The target is an HTH arsR-type domain-containing protein from Marinitoga.

Target sequence: MDKYILISNIFKALSNPVRLKIIDIIHKKRCNVSKIIEELNLSQSNISQHLKVLEDAGLIKKTKKDNYVLCEIKYESILETIDNVDYIIEREIEFSRELMKK

Starting nanobody, numbered sequentially along the chain: QVQLVESGGGLVRPGGSLRLSCAASGSIDIIFVMGWYRQAPGKQRELVARISYNGVARYADSVKGRFTISRDNAKNAVYLQMNSLKPEDTAVYYCNARYLLGGGDQYWGQGTQVTVSS

Structure prediction before any mutation:
């Protein structure tokens, strides 16, 4: 498979605010689907669609337990990728402030 | 409510060393990034160093090779080892903590003074 397509699919999965919030919740709590629904106050079907997008992109994994499904970050390095974007944003804000100095 | 308590500031001669410590309390979630900012009189607050929960550190160019950031995830603590201190390092140093994306949730300590002078 074309590596450009593979990389693009990961970024496409990340290019949604709800899916970023879902990743943040899962990273913090290693939580089940019910907790994600509660935190975001969105429908179960909406959350399930977003979780499928993340799972299909290889960003999360689901593990069946006795009476629930646990959601986990599949590769911790995706969190560093998101943090890199946050760092870029911080540097851009700082750069803009420096340009405004007299 | 997350609270950050800094310690380790003080007065030191040029070339000396200090170690800053900061512990976070009151967080029920993983604090993904902890770090240190500084503000000298008449200047804007600037990043000194930050470290992710996974141990990925980043430094301002002015402190690379002289400062080392580390964290203890079990204690929710972050440390800044400051070596080869220069007068231009004189500032109030602020501990910072944030969640991965957090919706803008950042937490700041009250600051600790570092003075590098003869």
């Amino acid at each position: 498979m074309d590596k450009y397509i593979l990389i693009s699919n990961i970024f496409k999965a990340l290019s949604n605010p709800v899916r970023l919030k879902i990743i943040d919740i899962i990273h913090k709590k290693r939580c089940n689907v019910s907790k994600i629904i509660e935190e975001l106050n969105l429908s179960q079907s909406n959350i399930s669609q977003h979780l499928k997008v993340l799972e299909d992109a290889g960003l999360i994994k689901k593990t069946k337990k006795d009476n629930y499904v646990l959601c986990e970050i599949k590769y911790e390095s995706i969190l560093e990728t998101i943090d890199n974007v946050d760092y870029i944003i911080e540097r851009e804000i700082e750069f803009s402030r420096e340009l405004m100095k007299k | 409510q997350v609270q950050l308590v800094e310690s380790g500031g003080g007065l030191v001669r040029p070339g000396g060393s200090l170690r800053l410590s900061c512990a976070a309390s009151g967080s029920i979630d993983i604090i993904f990034v902890m770090g240190w900012y500084r503000q000298a009189p008449g200047k804007q607050r600037e990043l000194v160093a930050r470290i992710s929960y996974n141990g990925v550190a980043r430094y301002a160019d002015s402190v690379k090779g002289r400062f080392t950031i580390s964290r203890d995830n079990a204690k929710n603590a972050v440390y800044l080892q400051m070596n080869s201190l220069k007068p231009e390092d004189t500032a109030v140093y602020y501990c910072n903590a944030r969640y991965l994306l957090g919706g803008g949730d950042q937490y700041w300590g009250q600051g600790t003074q570092v003075t590098v002078s003869s």

All structures and outcomes here are computed, not measured in experiments.

## Trial 1: L100V

If L100V went into the binder's CDR3 loop, would the complex be more or less stable? Less stable, by prediction, so the starting nanobody remains the parent sequence.

L100 rests against the target's H27, L79, I82 and D83. Valine keeps the first three but loses D83, probably because it is one carbon shorter. The binder's I30 and F32 also lose touch with target H27 and D83, respectively.

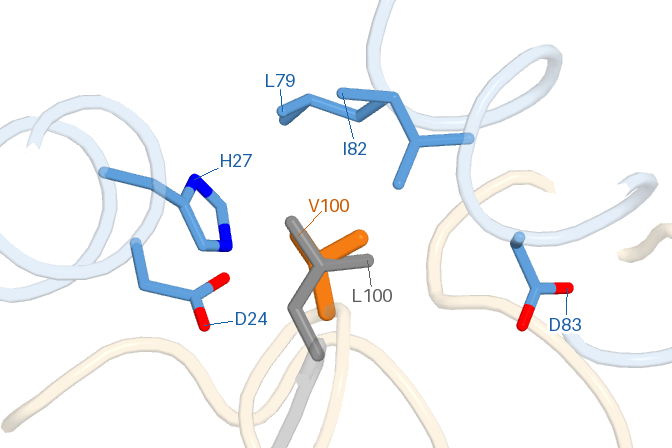
L100V, with the old side chain in gray, the new in orange, and target D24, H27, L79, I82 and D83 in blue. The close-ups each come from a single predicted structure, whose polar contacts are dashed; a bond that most other predictions lack is treated as absent in the text.

## Trial 2: R98H and L101N

Might the variant with R98H and L101N in CDR3 bind more poorly? No; it is predicted to bind better, and it becomes the parent sequence.

R98 gives up a salt bridge to target D86, and L101 its packing against target L20 and I82. Their successors only graze the surface. The gain may lie in CDR1, where D29 now meets target K29, while I30 reaches target R30 and forms a backbone-to-backbone hydrogen bond with target K28. Neither replacement can be credited alone.

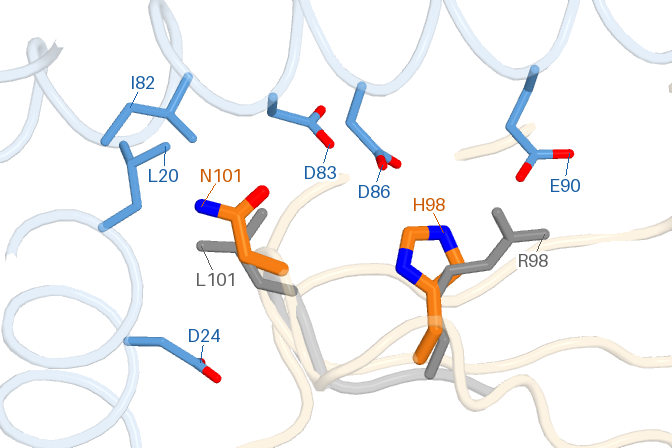
R98H and L101N near target L20, D24, I82 and D86.

## Trial 3: Y53E and L100K

Would Y53E in CDR2 and L100K in CDR3 disrupt binding? Yes, predicted binding is severely disrupted, with no reliable placement on the target.

Y53 only brushes target H27 and R30, whereas L100 nestles among target D24, L79, I82 and D83. Burying lysine's charge beside the hydrophobic members of that group may be costly, though the new glutamate could also contribute.

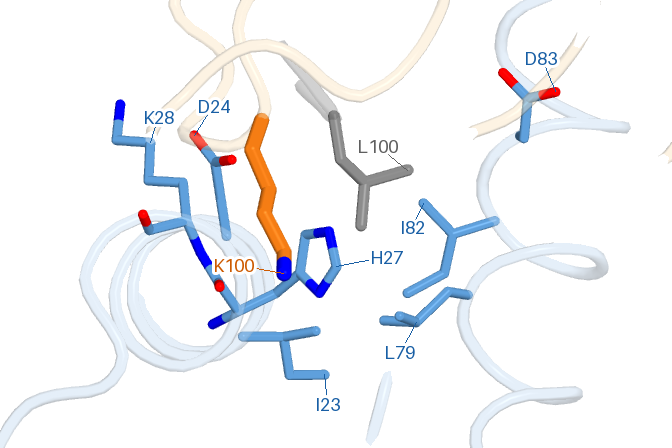
L100K overlaid on the parent's pose, near target D24, L79, I82 and D83.

## Trial 4: Y99R and G102R

With Y99R and G102R in CDR3, would the complex be more or less stable? Far less stable in the prediction, which yields no trustworthy arrangement.

Y99 lies against target K28, and G102 has no lasting contact. An arginine at 99 might repel that lysine, while one at 102 might restrict a loop that relies on glycine's flexibility.

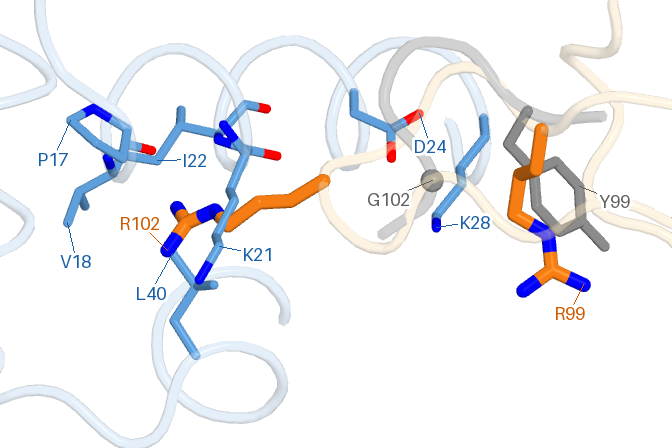
Y99R and G102R overlaid on the parent's pose, near target K21, D24 and K28.

## Trial 5: L100V

Might L100V, now alongside H98 and N101, bind more poorly? Yes, much poorer binding is expected.

Valine keeps target L79 and I82, touches H27 and hydrogen-bonds through its backbone to D24, but loses leucine's packing against D24 and D83. Even a new salt bridge from binder R50 to target E90 does not compensate. Leucine's reach seems useful in both backgrounds.

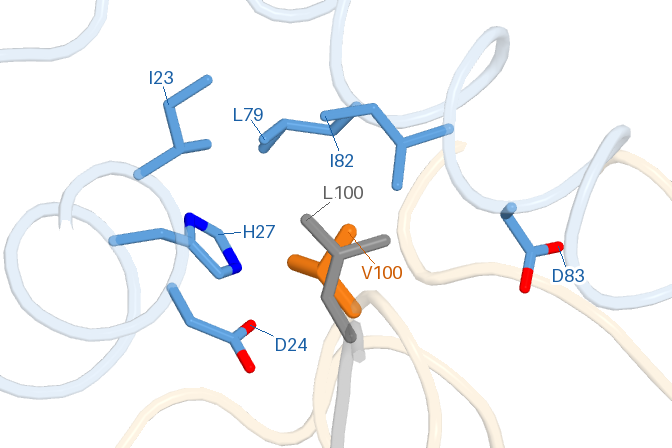
L100V among target D24, H27, L79, I82 and D83.

## Trial 6: N54G and Y99S

Would N54G in CDR2 and Y99S in CDR3 disrupt binding? Yes, modelled binding suffers greatly, and the nanobody's position becomes uncertain.

In the parent sequence, N54 hydrogen-bonds to target E80 and Y99 leans on target K28. Removing both the amide and the ring plausibly loosens two separate supports.

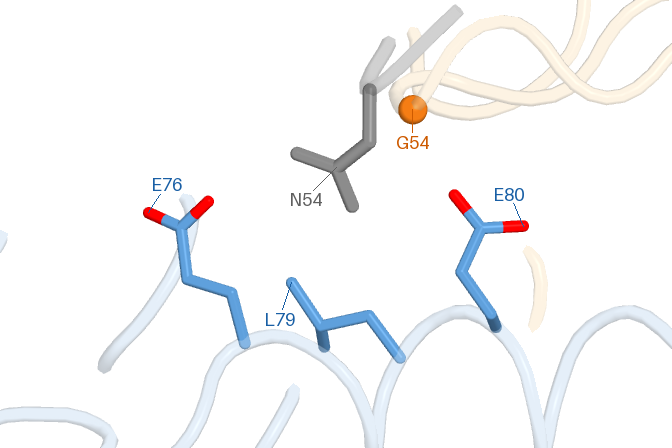
N54G near target E76, L79 and E80.

## Trial 7: Y53T and N101I

If Y53T went into CDR2 and N101I into CDR3, would the complex gain or lose stability? It is predicted to lose stability.

Isoleucine packs against target I82, which asparagine only skims, but threonine loses tyrosine's light touch on target H27 and R30. Binder R50 and R58 gain salt bridges to target E90 and D83, while binder D29 loses target K28 and its salt bridge to K29. The losses apparently outweigh the gains.

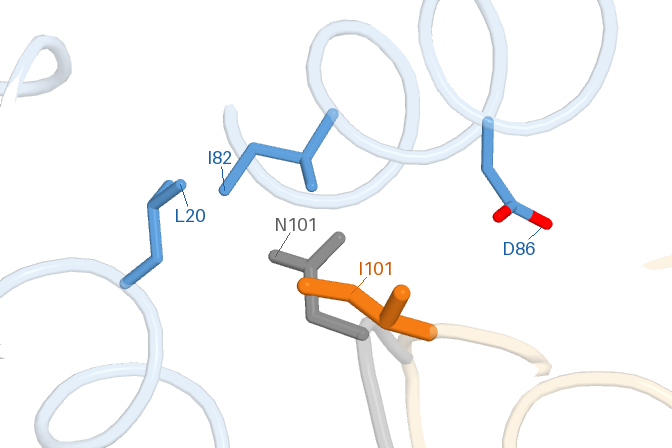
N101I near target L20, I82 and D86.

## Trial 8: S52G

Might the S52G variant bind more poorly? Yes, far poorer binding is expected, and no dependable complex emerges.

S52, in CDR2, hydrogen-bonds to target E80. Glycine has no hydroxyl to offer that carboxylate and also makes the backbone more flexible. Either effect could explain the result.

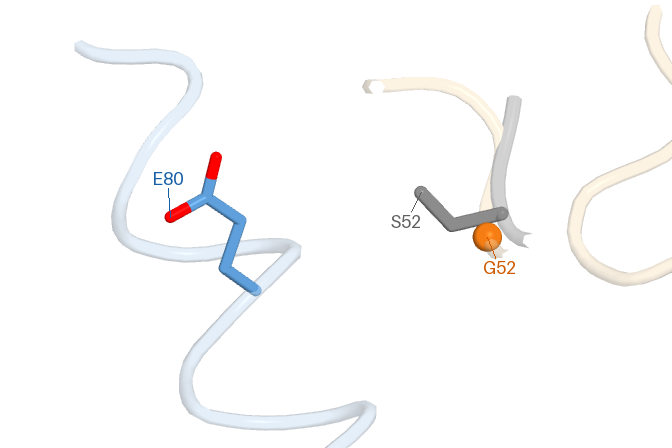
S52G beside target E80.

## Trial 9: R50I

Would R50I in CDR2 disrupt binding? Yes, the predicted disruption is large, leaving the binding geometry unresolved.

R50 forms a salt bridge with target D83 and lies against Y87. Isoleucine is shorter and uncharged, so it probably leaves this acidic stretch of helix short of a partner.

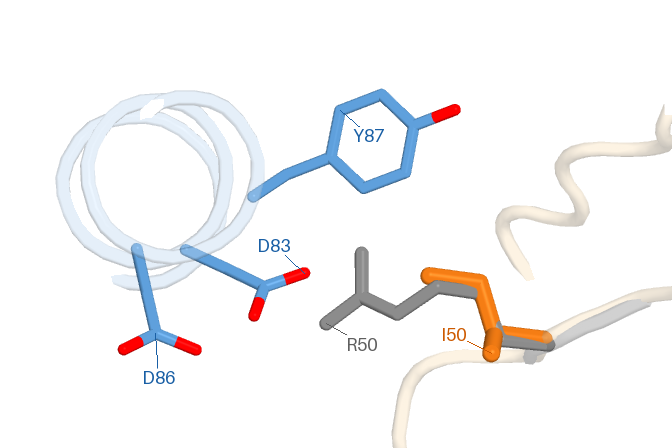
R50I overlaid on the parent's pose, near target D83, D86 and Y87.

## Trial 10: N101G

If N101G went into CDR3, would the complex be more or less stable? More stable, by prediction, so the parent sequence now carries H98 and G101.

Asparagine grazes target L20, D24 and I82, and glycine touches I82 and D86 just as lightly. These contacts do not explain the gain. Glycine may let the loop settle more comfortably around its neighbor, L100.

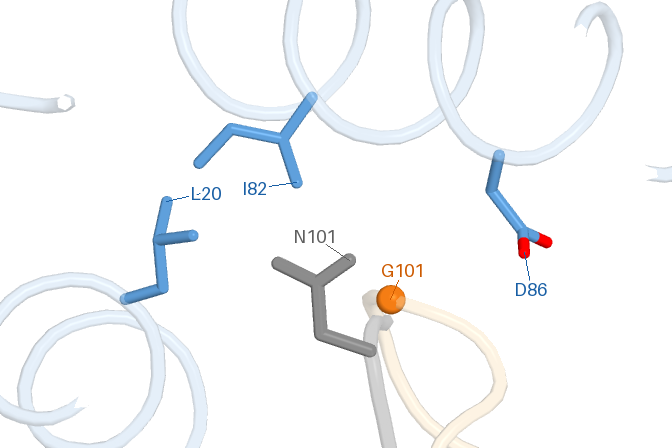
N101G near target L20, I82 and D86.

## Trial 11: I30S and G101L

Might I30S in CDR1 together with G101L in CDR3 weaken binding? Yes, much weaker binding is expected.

Leucine regains packing against target I82. Serine still contacts target K28 and hydrogen-bonds to its backbone, but lacks isoleucine's contacts with H27 and R30. Binder D29 also loses target K28 and K29. A loosened CDR1 is a plausible cause, although the replacements are not tested separately.

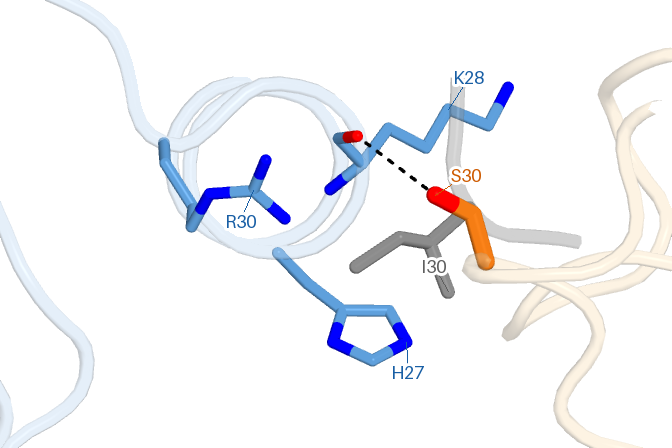
I30S near target H27, K28 and R30.

## Trial 12: N54D and Y99W

Would N54D in CDR2 and Y99W in CDR3 disrupt binding? Yes, computed binding deteriorates sharply, with no convincing fit.

Aspartate puts a negative charge where N54 hydrogen-bonds to target E80, inviting repulsion. Tryptophan may also be too bulky for tyrosine's place against target K28.

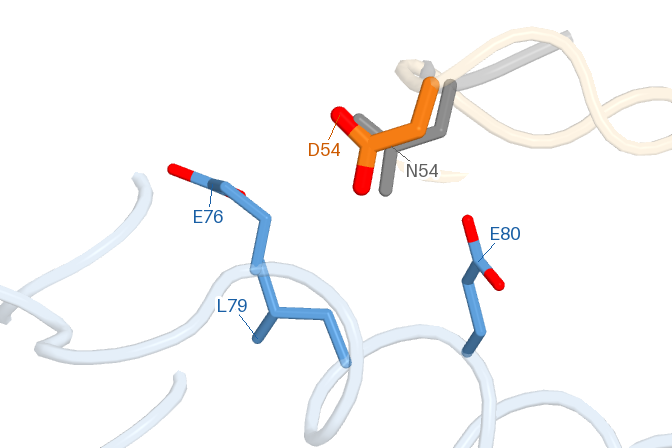
N54D near target E76, L79 and E80.

## Trial 13: D29E and F32V

With D29E and F32V in CDR1, would the complex be more or less stable? Far less stable, according to the prediction, which cannot place the binder reliably.

D29 forms a salt bridge with target K29, and glutamate keeps the charge but moves it outward. F32 spans target H27, L79, E80 and D83, a surface valine is probably too small to cover. Either change could be responsible.

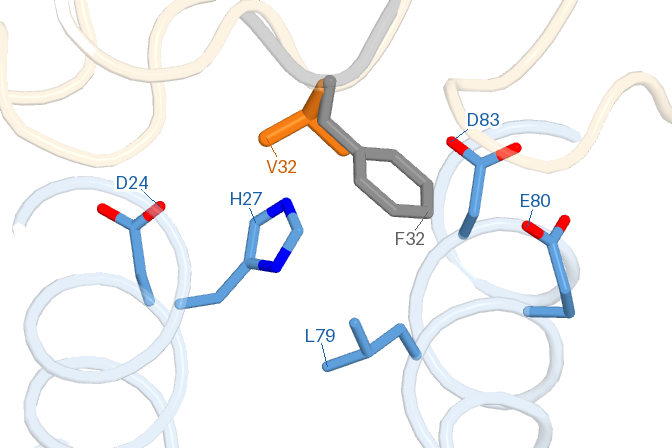
F32V overlaid on the parent's pose, near target H27, L79, E80 and D83.

## Trial 14: S52Q

Might the S52Q variant bind more poorly? Yes, it is expected to bind far more poorly, with no clear orientation.

Glutamine can donate hydrogen bonds too, but may be too long to reproduce serine's bond to target E80. Together with S52G, this suggests that CDR2 needs a small polar side chain here.

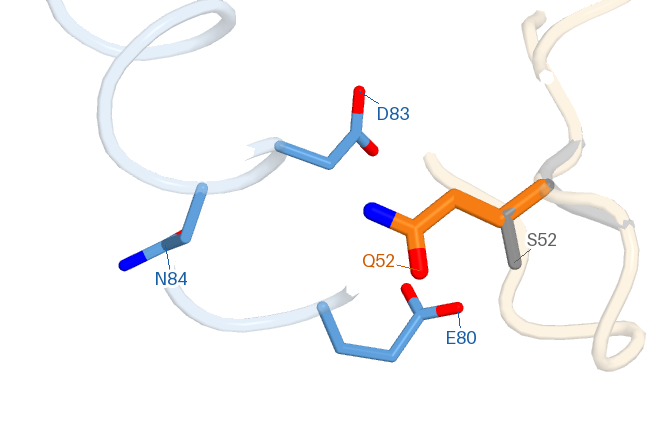
S52Q overlaid on the parent's pose, near target E80, D83 and N84.

## Trial 15: Y99T and L100N

Would Y99T and L100N in CDR3 disrupt binding? Yes, predicted binding is far worse, and the structure of the complex is uncertain.

Threonine removes the ring that rests on target K28. Asparagine is close to leucine in size, but its polar amide is probably a poor match for target L79 and I82.

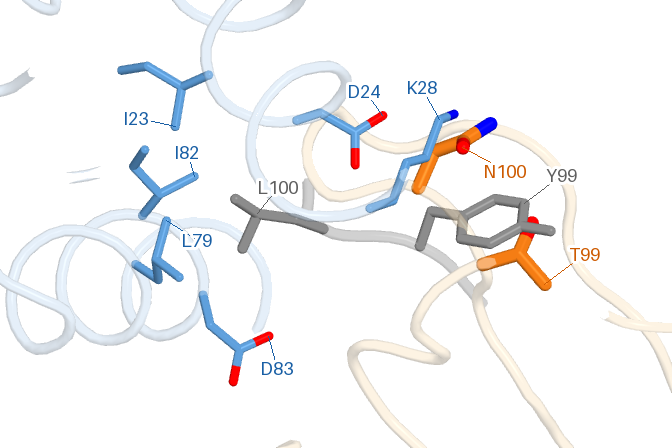
Y99T and L100N overlaid on the parent's pose, near target K28, L79 and I82.

## Trial 16: L100F

If L100F went into CDR3, would the complex be more or less stable? Much less stable, as modelled.

Phenylalanine keeps the backbone hydrogen bond to target D24 and the packing against D24, L79 and I82. It trades target D83 for H27, while binder Y53 loses its own contact with H27. Shape seems to matter here as well as hydrophobicity.

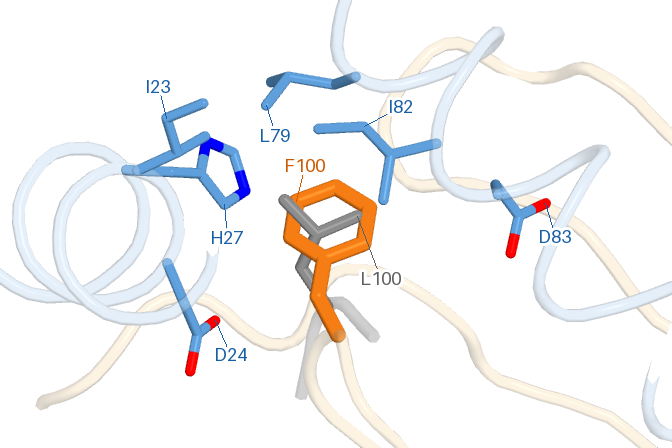
L100F among target D24, H27, L79, I82 and D83.

## Trial 17: F32Y

Might F32Y in CDR1 weaken binding? Yes, a large loss is expected, with no credible docked structure.

Tyrosine adds only a hydroxyl to the ring that sits among target H27, L79, E80 and D83. There may be no room for it, or no suitable hydrogen-bond partner once it is buried.

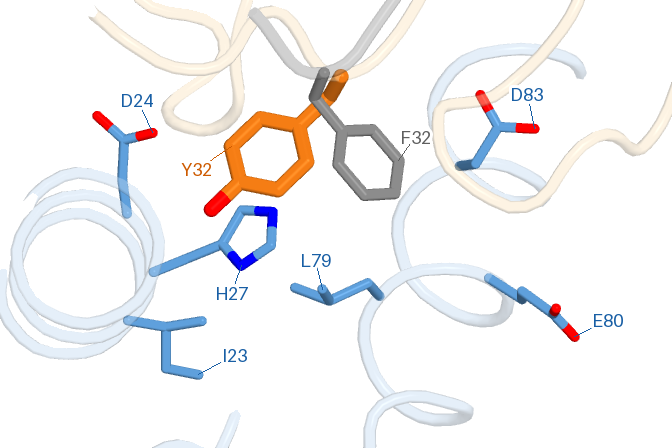
F32Y near target H27, L79, E80 and D83.

## Trial 18: N54L

Would N54L in CDR2 disrupt binding? Yes, heavily in the prediction, which leaves the binder's placement in doubt.

Leucine has roughly asparagine's bulk, but its side chain cannot hydrogen-bond to target E80. A need for a donor here would also fit the earlier variants containing N54G and N54D.

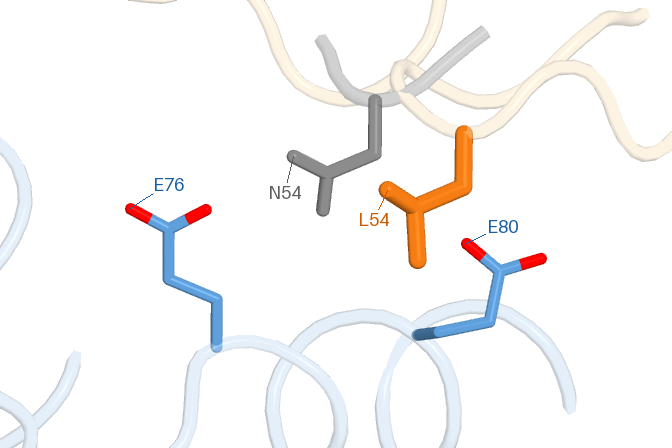
N54L near target E76 and E80.

## Trial 19: I30N

If I30N went into CDR1, would the complex be more or less stable? Far less stable, by prediction, so the parent sequence stands.

Asparagine hydrogen-bonds to the backbone of target H27, but gives up isoleucine's packing against H27, K28 and R30 and its backbone bond to K28. Binder D29, F32 and L100 also lose some packing. New polar contacts from binder R50, N54 and R58 apparently cannot replace that close fit.

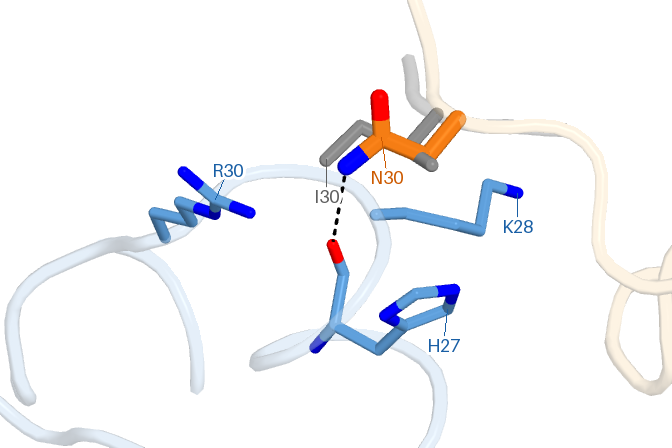
I30N near target H27, K28 and R30.

## What this target wants from a binder

The best design, from trial 10, carries R98H and L101G relative to the starting nanobody and is predicted to bind far better, with a confidently modelled interface.

Final sequence: QVQLVESGGGLVRPGGSLRLSCAASGSIDIIFVMGWYRQAPGKQRELVARISYNGVARYADSVKGRFTISRDNAKNAVYLQMNSLKPEDTAVYYCNAHYLGGGGDQYWGQGTQVTVSS

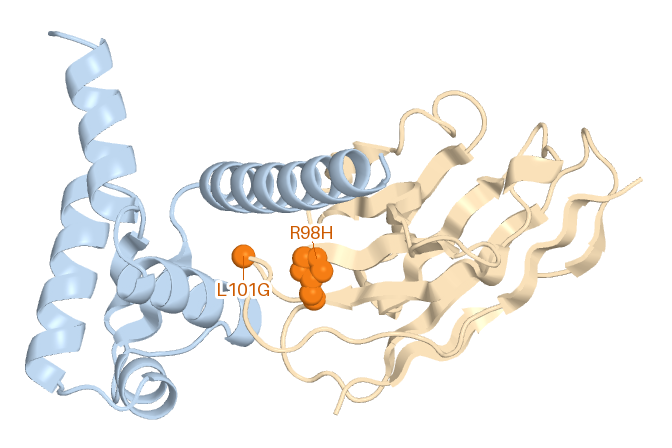
The final complex, with the target pale blue, the binder pale orange and the changed residues, R98H and L101G, as orange spheres.

The predictions favor a closely fitted hydrophobic center, with binder F32 and L100 against the target surface around H27, L79, I82 and D83. Even the modest replacements F32Y, L100V and L100F fare poorly. Nearby, hydrophobic I30 covers target H27, K28 and R30, flanked by binder D29 pairing with target K29 and binder Y99 resting on target K28. D29 and Y99 change only in paired trials, so their individual importance is less certain.

Along the target's acidic helix, the predictions favor a positive R50 facing target D83 and D86, and compact hydrogen-bond donors, S52 and N54, facing target E80. They argue against stripping these polar groups, lengthening S52, or making the hydrophobic contacts polar. The room for improvement appears in CDR3 at the edge of the interface, where histidine at 98 and glycine at 101 are favored in combination, although neither makes much contact with the target.